# Side-chain swaps in a minibinder against an S1 motif domain

The target was the S1 motif domain of polyribonucleotide nucleotidyltransferase from Koribacter versatilis.

Target sequence: GKTYLGTVTRLADFGAFVEILPGTDGLLHISEVAEHRIKDVKDELHEGDQVLVKVLAVDGNRIKLSRK

Starting minibinder: SMSKKERIRLRRREKLMARVKRILEEKGVKGAEEILERFMDGEEVEEEEFGPNASYMQAITVMMNEYRKVEAEVKAEQ

The predicted pose of the binder on its target:
């Protein structure tokens, strides 16, 4: 669970895609964006934002992320 | 009544669910549809709900790969 500085590359209805290394994207699920419940990812994040994320799991080039 | 943005979002969701379900079934992963629907609706879903025979990371990987394609397809339909 190390923390990385990632860049939001795409917003989806269920979360955000965050690149922490070239070729390595992770999903930051909407439930993992903040301590409180969020209705719309666009209210919290924008493409190009740099965010600190913790790596929860890794499978090949895909990563499960959290901002907790 | 439903806005244009909401119709497009629902169209993306519909296409994505169908594609992810099909791909996971082809990989031998069945019974994940309800969990994926909850996940897409923003509900917290625990990894244990996928069980020992299904992979949370497999589902996420398929969803991420297919989302880019579905988004482009839906946009092209407009």
């Amino acid at each position: 669970g190390k923390t990385y500085l990632g860049t939001v590359t795409r917003l989806a209805d269920f979360g955000a895609f965050v690149e922490i290394l070239p070729g390595t994207d992770g999903l930051l699920h909407i439930s993992e964006v903040a301590e409180h419940r969020i209705k719309d990812v666009k209210d919290e994040l924008h493409e190009g934002d740099q965010v600190l994320v913790k790596v929860l799991a890794v499978d090949g080039n895909r990563i499960k992320l959290s901002r907790k | 009544s439903m806005s244009k943005k909401e119709r497009i979002r629902l169209r993306r969701r519909e296409k994505l669910m169908a594609r992810v379900k099909r791909i996971l079934e082809e990989k031998g992963v069945k019974g994940a549809e309800e969990i994926l629907e909850r996940f897409m609706d923003g509900e917290e879903v625990e990894e244990e709900e996928f069980g020992p025979n299904a992979s949370y990371m497999q589902a996420i990987t398929v969803m991420m790969n297919e989302y880019r394609k579905v988004e482009a397809e839906v946009k092209a339909e407009q």

Every structure and binding outcome here came from computational prediction, and none was measured.

## Round 1: E71→Q

We began on the binder's third helix, where E71 formed a salt bridge with the target's R10. The swap E71→Q was predicted to be neutral, so the starting design remained the incumbent, the best so far. Glutamine made a hydrogen bond to the same arginine, suggesting that the negative charge was dispensable.

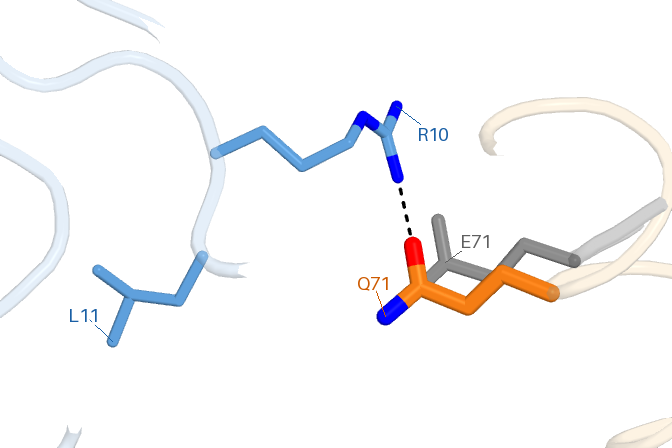
E71→Q beside target R10 and L11, with the old side chain gray, the new one orange and the target's residues blue. In every panel, a dashed line is a polar contact in that particular model; only those that persist from model to model count as bonds in the text.

## Round 2: K75→L

One turn further along, K75→L replaced a lysine that had no lasting contact with the target. The prediction hardly moved, and the incumbent stayed. Leucine found no steady partner either, so this position probably lay outside the interface.

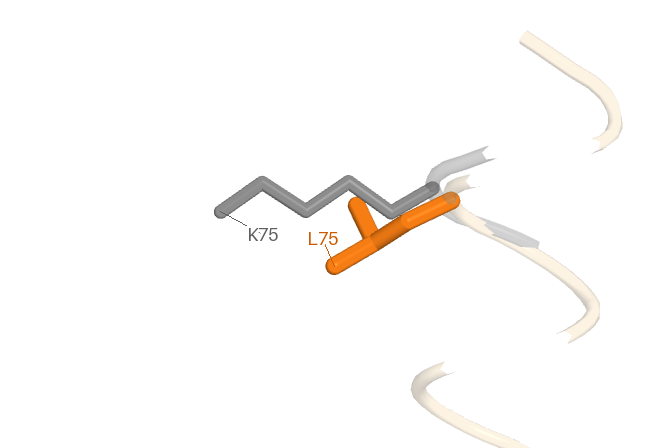
K75→L, with no target residue near enough to draw.

## Round 3: R68→L

Binder R68, also on the third helix, lay against the target's R10, placing positive charges side by side. With R68→L, the predicted effect was positive, and this design became the incumbent.

Leucine still touched target R10 and now reached F17 as well. Elsewhere, binder F39 met target F14 and binder E44 gained a salt bridge to target K68, while binder R12 lost its bridge to target D13. The likely benefit was that a nonpolar side chain relieved the charge repulsion while covering part of an aromatic ring.

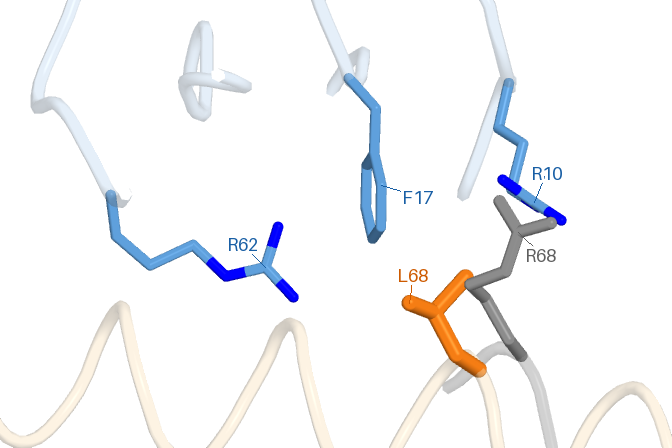
R68→L with target R10, F17 and R62.

## Round 4: A59→F

Next, A59→F put a large ring on the third helix, where alanine had made no regular contact with the target. It came out ahead in the prediction and joined R68→L in the incumbent.

Phenylalanine made no regular target contact either, and binder M57 lost touch with target K64, so the contacts did not explain the gain. An effect on the binder's own packing was one possibility.

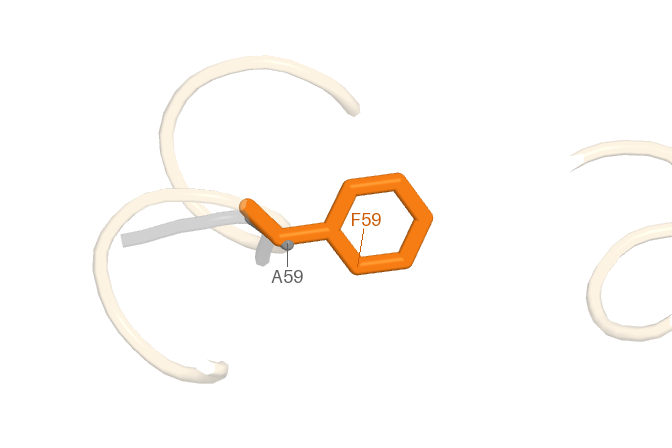
A59→F, with no target residue close enough to show.

## Round 5: M57→L

Binder M57, on the third helix, nestled among target A57, V58, D59, R62 and I63. The swap M57→L was predicted to be deleterious and was dropped.

Leucine kept most of those neighbours but traded target R62 for K64, while binder Y67 picked up target R10. Both side chains are hydrophobic, so shape may have made the difference: methionine's long, flexible chain can follow a surface that branched leucine fits less closely.

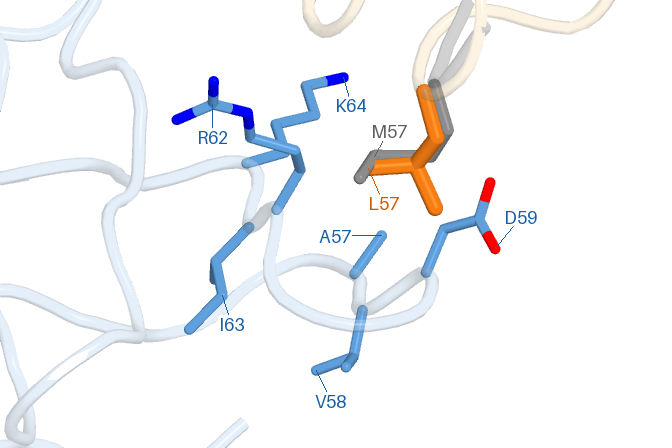
M57→L among target A57, V58, D59, R62, I63 and K64.

## Round 6: E71→A

We returned to binder E71 and its salt bridge with target R10, this time cutting the side chain back with E71→A. The design came out level in the prediction, leaving the incumbent in place.

Alanine only grazed that arginine, and binder Y67 came into contact with it. Together with the glutamine result, this suggested that neither a salt bridge nor a hydrogen bond added much here, as is common when polar groups can interact with water instead.

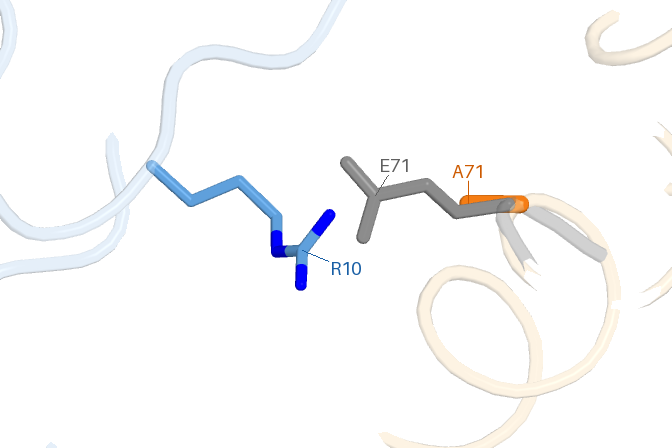
E71→A beside target R10.

## Round 7: D41→A

On the second helix, D41→A removed an aspartate that merely brushed the target's R37. The predicted effect was negligible, and the swap was not kept. Alanine's contact was just as faint, so the opposite charges had probably never formed a useful pair.

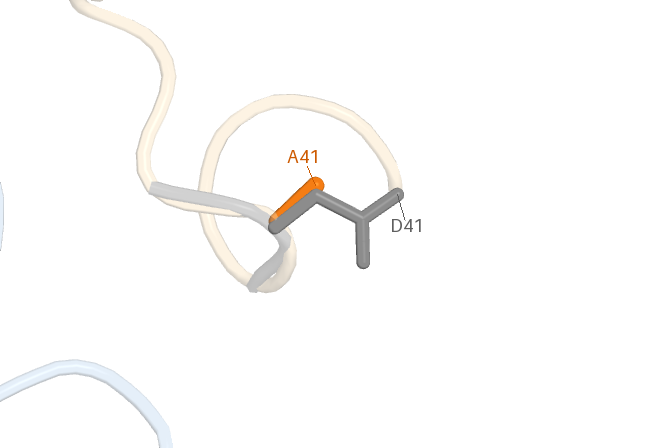
D41→A, with no target residue within drawing distance.

## Round 8: M64→H

Binder M64 reached from the third helix to target F17, D25, G26, L27 and R62. With M64→H, the design came out far behind in the prediction, and methionine stayed.

Histidine lost target G26 and L27, and its neighbours changed too. Binder I60 left target K64, binder L68 left target F17, and binder M57 exchanged target R62 for K64. A rigid, polar ring seemed unable to settle where the slender methionine had lain.

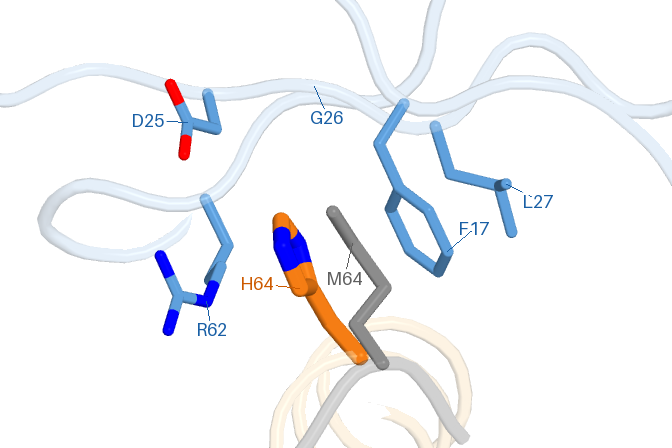
M64→H with target F17, D25, G26, L27 and R62.

## Round 9: M63→I

The methionine next door, binder M63, rested on target F14. For M63→I, the prediction was essentially unchanged, and the incumbent stood. Isoleucine covered the same ring, and binder M57 regained target K64. Apparently either hydrophobic shape could serve at this position.

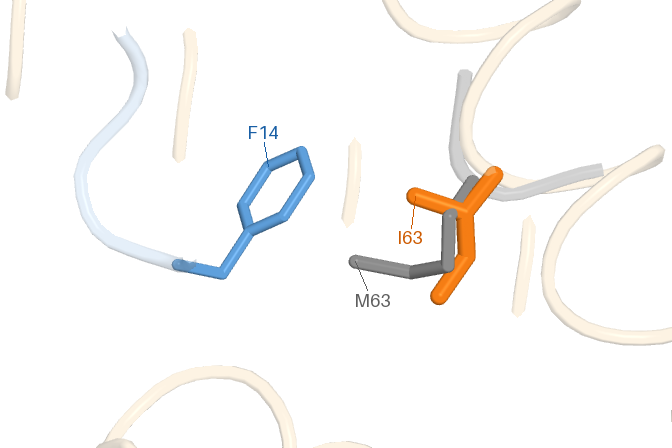
M63→I against target F14.

## Round 10: E44→Q

In the loop before the third helix, binder E44 formed a salt bridge with target K68 but also sat near the like-charged target E32. Removing its charge with E44→Q was predicted to be neutral, so glutamate remained.

Glutamine gave up the bridge, touched target S31 and hydrogen-bonded to target E32. The lost attraction may have been offset by the relief of repulsion and the new bond.

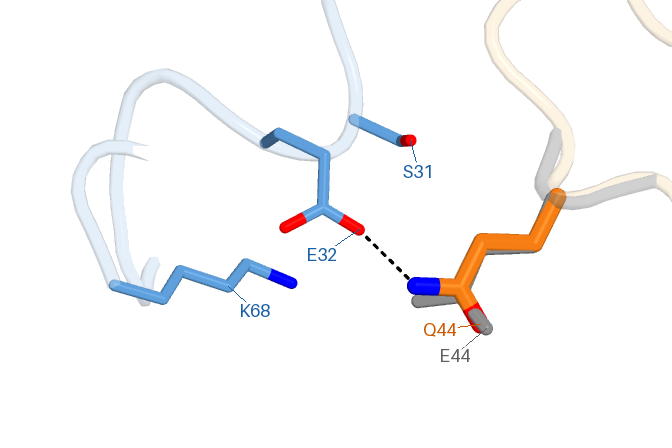
E44→Q near target S31, E32 and K68.

## Round 11: L68→W

The incumbent's L68 lay against target R10 and F17, and L68→W made that side chain much larger. The predicted effect was negative, and leucine was retained.

For all its extra surface, tryptophan touched the same target residues. Leucine had now fared better than both arginine and tryptophan, which pointed to a site suited to an uncharged side chain of moderate size.

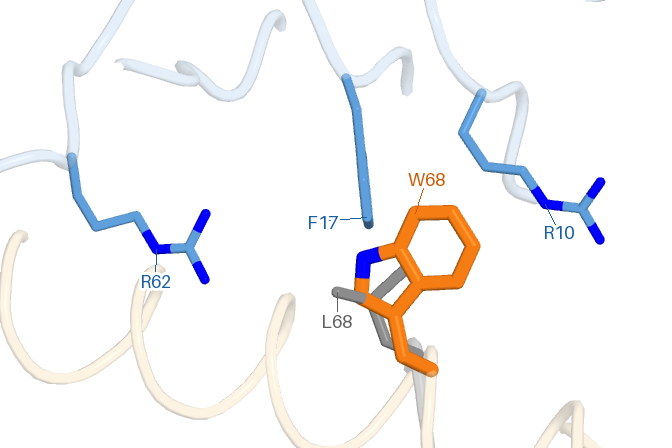
L68→W with target R10, F17 and R62.

## Round 12: Y67→N

Binder Y67, on the third helix, lay across target A12, F14 and F17 and hydrogen-bonded to the backbone of target L11. The swap Y67→N came out behind in the prediction and was set aside.

Asparagine still touched the phenylalanines but lost target A12 and the bond to L11. Binder D41 gained a backbone hydrogen bond to target R37. A short, polar side chain probably covered this nonpolar patch less well than a ring did.

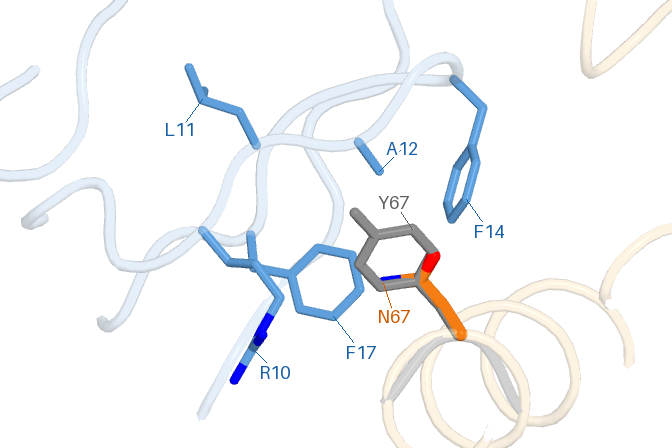
Y67→N with target R10, L11, A12, F14 and F17.

## Round 13: Y67→F

At the same position, Y67→F removed only the hydroxyl from the tyrosine that bonded to target L11 and covered A12, F14 and F17. This was predicted to be neutral, and the incumbent kept its tyrosine.

Phenylalanine lost the hydrogen bond but preserved the packing, including that with target A12. The ring therefore seemed to matter more than the bond.

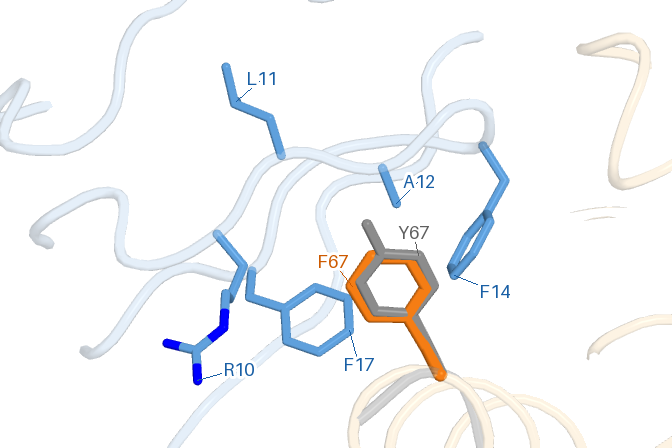
Y67→F beside target R10, L11, A12, F14 and F17.

## Round 14: M64→L

Back at binder M64, with its contacts to target F17, D25, G26, L27 and R62, M64→L exchanged one hydrophobic residue for another. The predicted effect was strongly negative, and the swap was discarded.

Leucine no longer reached target D25 or G26, and binder I60 again lost target K64. Hydrophobicity alone was evidently insufficient; the site appeared to need methionine's length and unbranched shape.

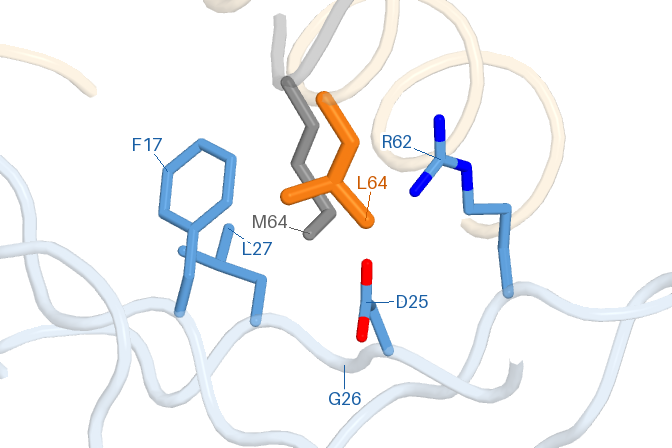
M64→L among target F17, D25, G26, L27 and R62.

## Round 15: Y67→H

With Y67→H, a smaller, more polar ring replaced the tyrosine at target L11, A12, F14 and F17. It came out about even with the incumbent in the prediction and was not adopted.

Histidine lacked the bond to target L11 but kept the other contacts, and binder D41 made a backbone hydrogen bond to target R37. Each ring tried here reached target A12, whereas asparagine did not, supporting the idea that a flat covering surface was what counted.

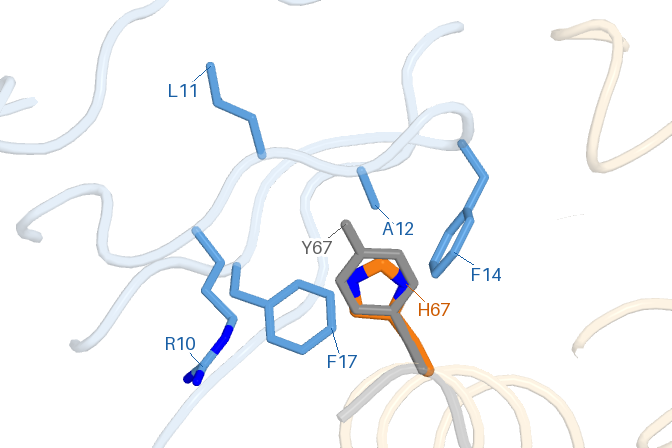
Y67→H with target R10, L11, A12, F14 and F17.

## Round 16: M64→F

The swap M64→F placed a nonpolar ring where the binder's methionine met target F17, D25, G26, L27 and R62. It was predicted to be severely deleterious, so the incumbent held.

Like histidine, phenylalanine missed target G26 and L27, while binder I60 lost target K64 and binder L68 lost target F17. Every replacement at this position had lost target G26. Since glycine has no side chain, methionine may have been lying close along the target's backbone, in a space that rings and branches could not enter.

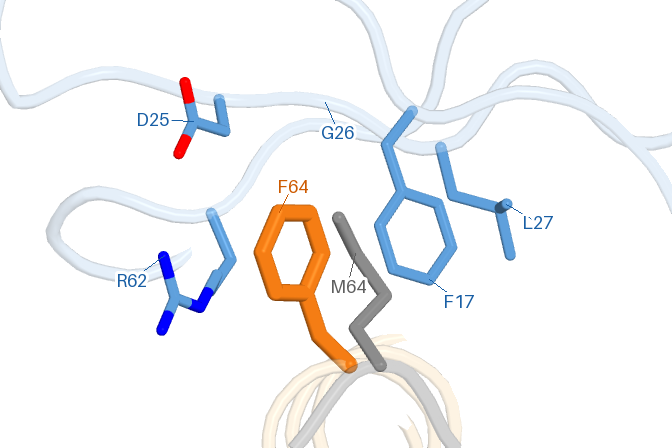
M64→F against target F17, D25, G26, L27 and R62.

## Round 17: G42→N

Binder G42, in the loop after the second helix, only skimmed target H29, I30 and S31. Given a side chain by G42→N, the design came out behind in the prediction, and glycine was kept.

Asparagine touched target I30 and R37, hydrogen-bonded to the backbone of target S31 and I38, and made a backbone hydrogen bond to target R37, as did binder D41. These added contacts did not account for the setback. Perhaps the loop needed glycine's conformational freedom, or the new bonds failed to repay the cost of shedding water.

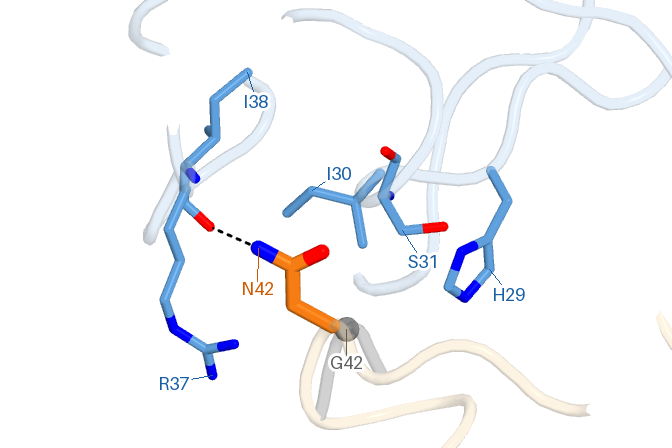
G42→N near target H29, I30, S31, R37 and I38.

## The final design and what the predictions favored

The best design carried R68→L/A59→F and came out far ahead of the start in the prediction, with a confidently modelled interface.

Final sequence: SMSKKERIRLRRREKLMARVKRILEEKGVKGAEEILERFMDGEEVEEEEFGPNASYMQFITVMMNEYLKVEAEVKAEQ

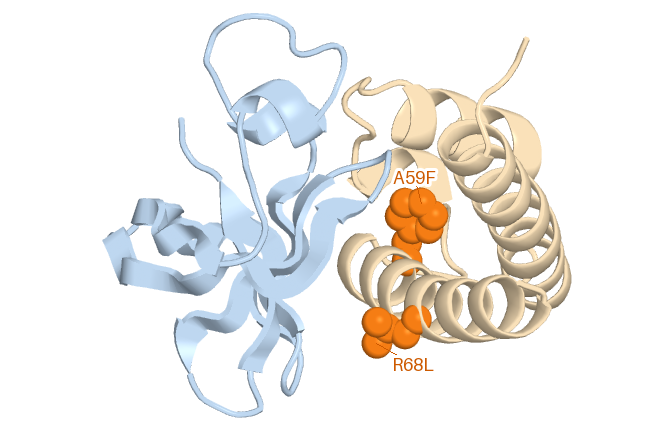
The final complex, with the target pale blue, the binder pale orange and the side chains changed by R68→L/A59→F as orange spheres.

The predictions favored close nonpolar packing, mostly from the binder's third helix. The most demanding position tested was binder 64, where methionine spanned target F17, D25, G26, L27 and R62. Methionine was also preferred to leucine at binder 57, against the target's strands. Binder 67 did best with an aromatic ring over target A12, F14 and F17, and binder 68 with leucine beside target R10 and F17. At binder 63, methionine and isoleucine served about equally against target F14. Phenylalanine was favored at binder 59, for reasons the contacts left open.

The charges at binder 41, 44 and 71 could each be removed with little predicted effect. The things to avoid were a positive charge or a very bulky ring at binder 68, a short polar residue at 67, asparagine in place of the loop glycine at 42 and, above all, a ring or a branched side chain at 64.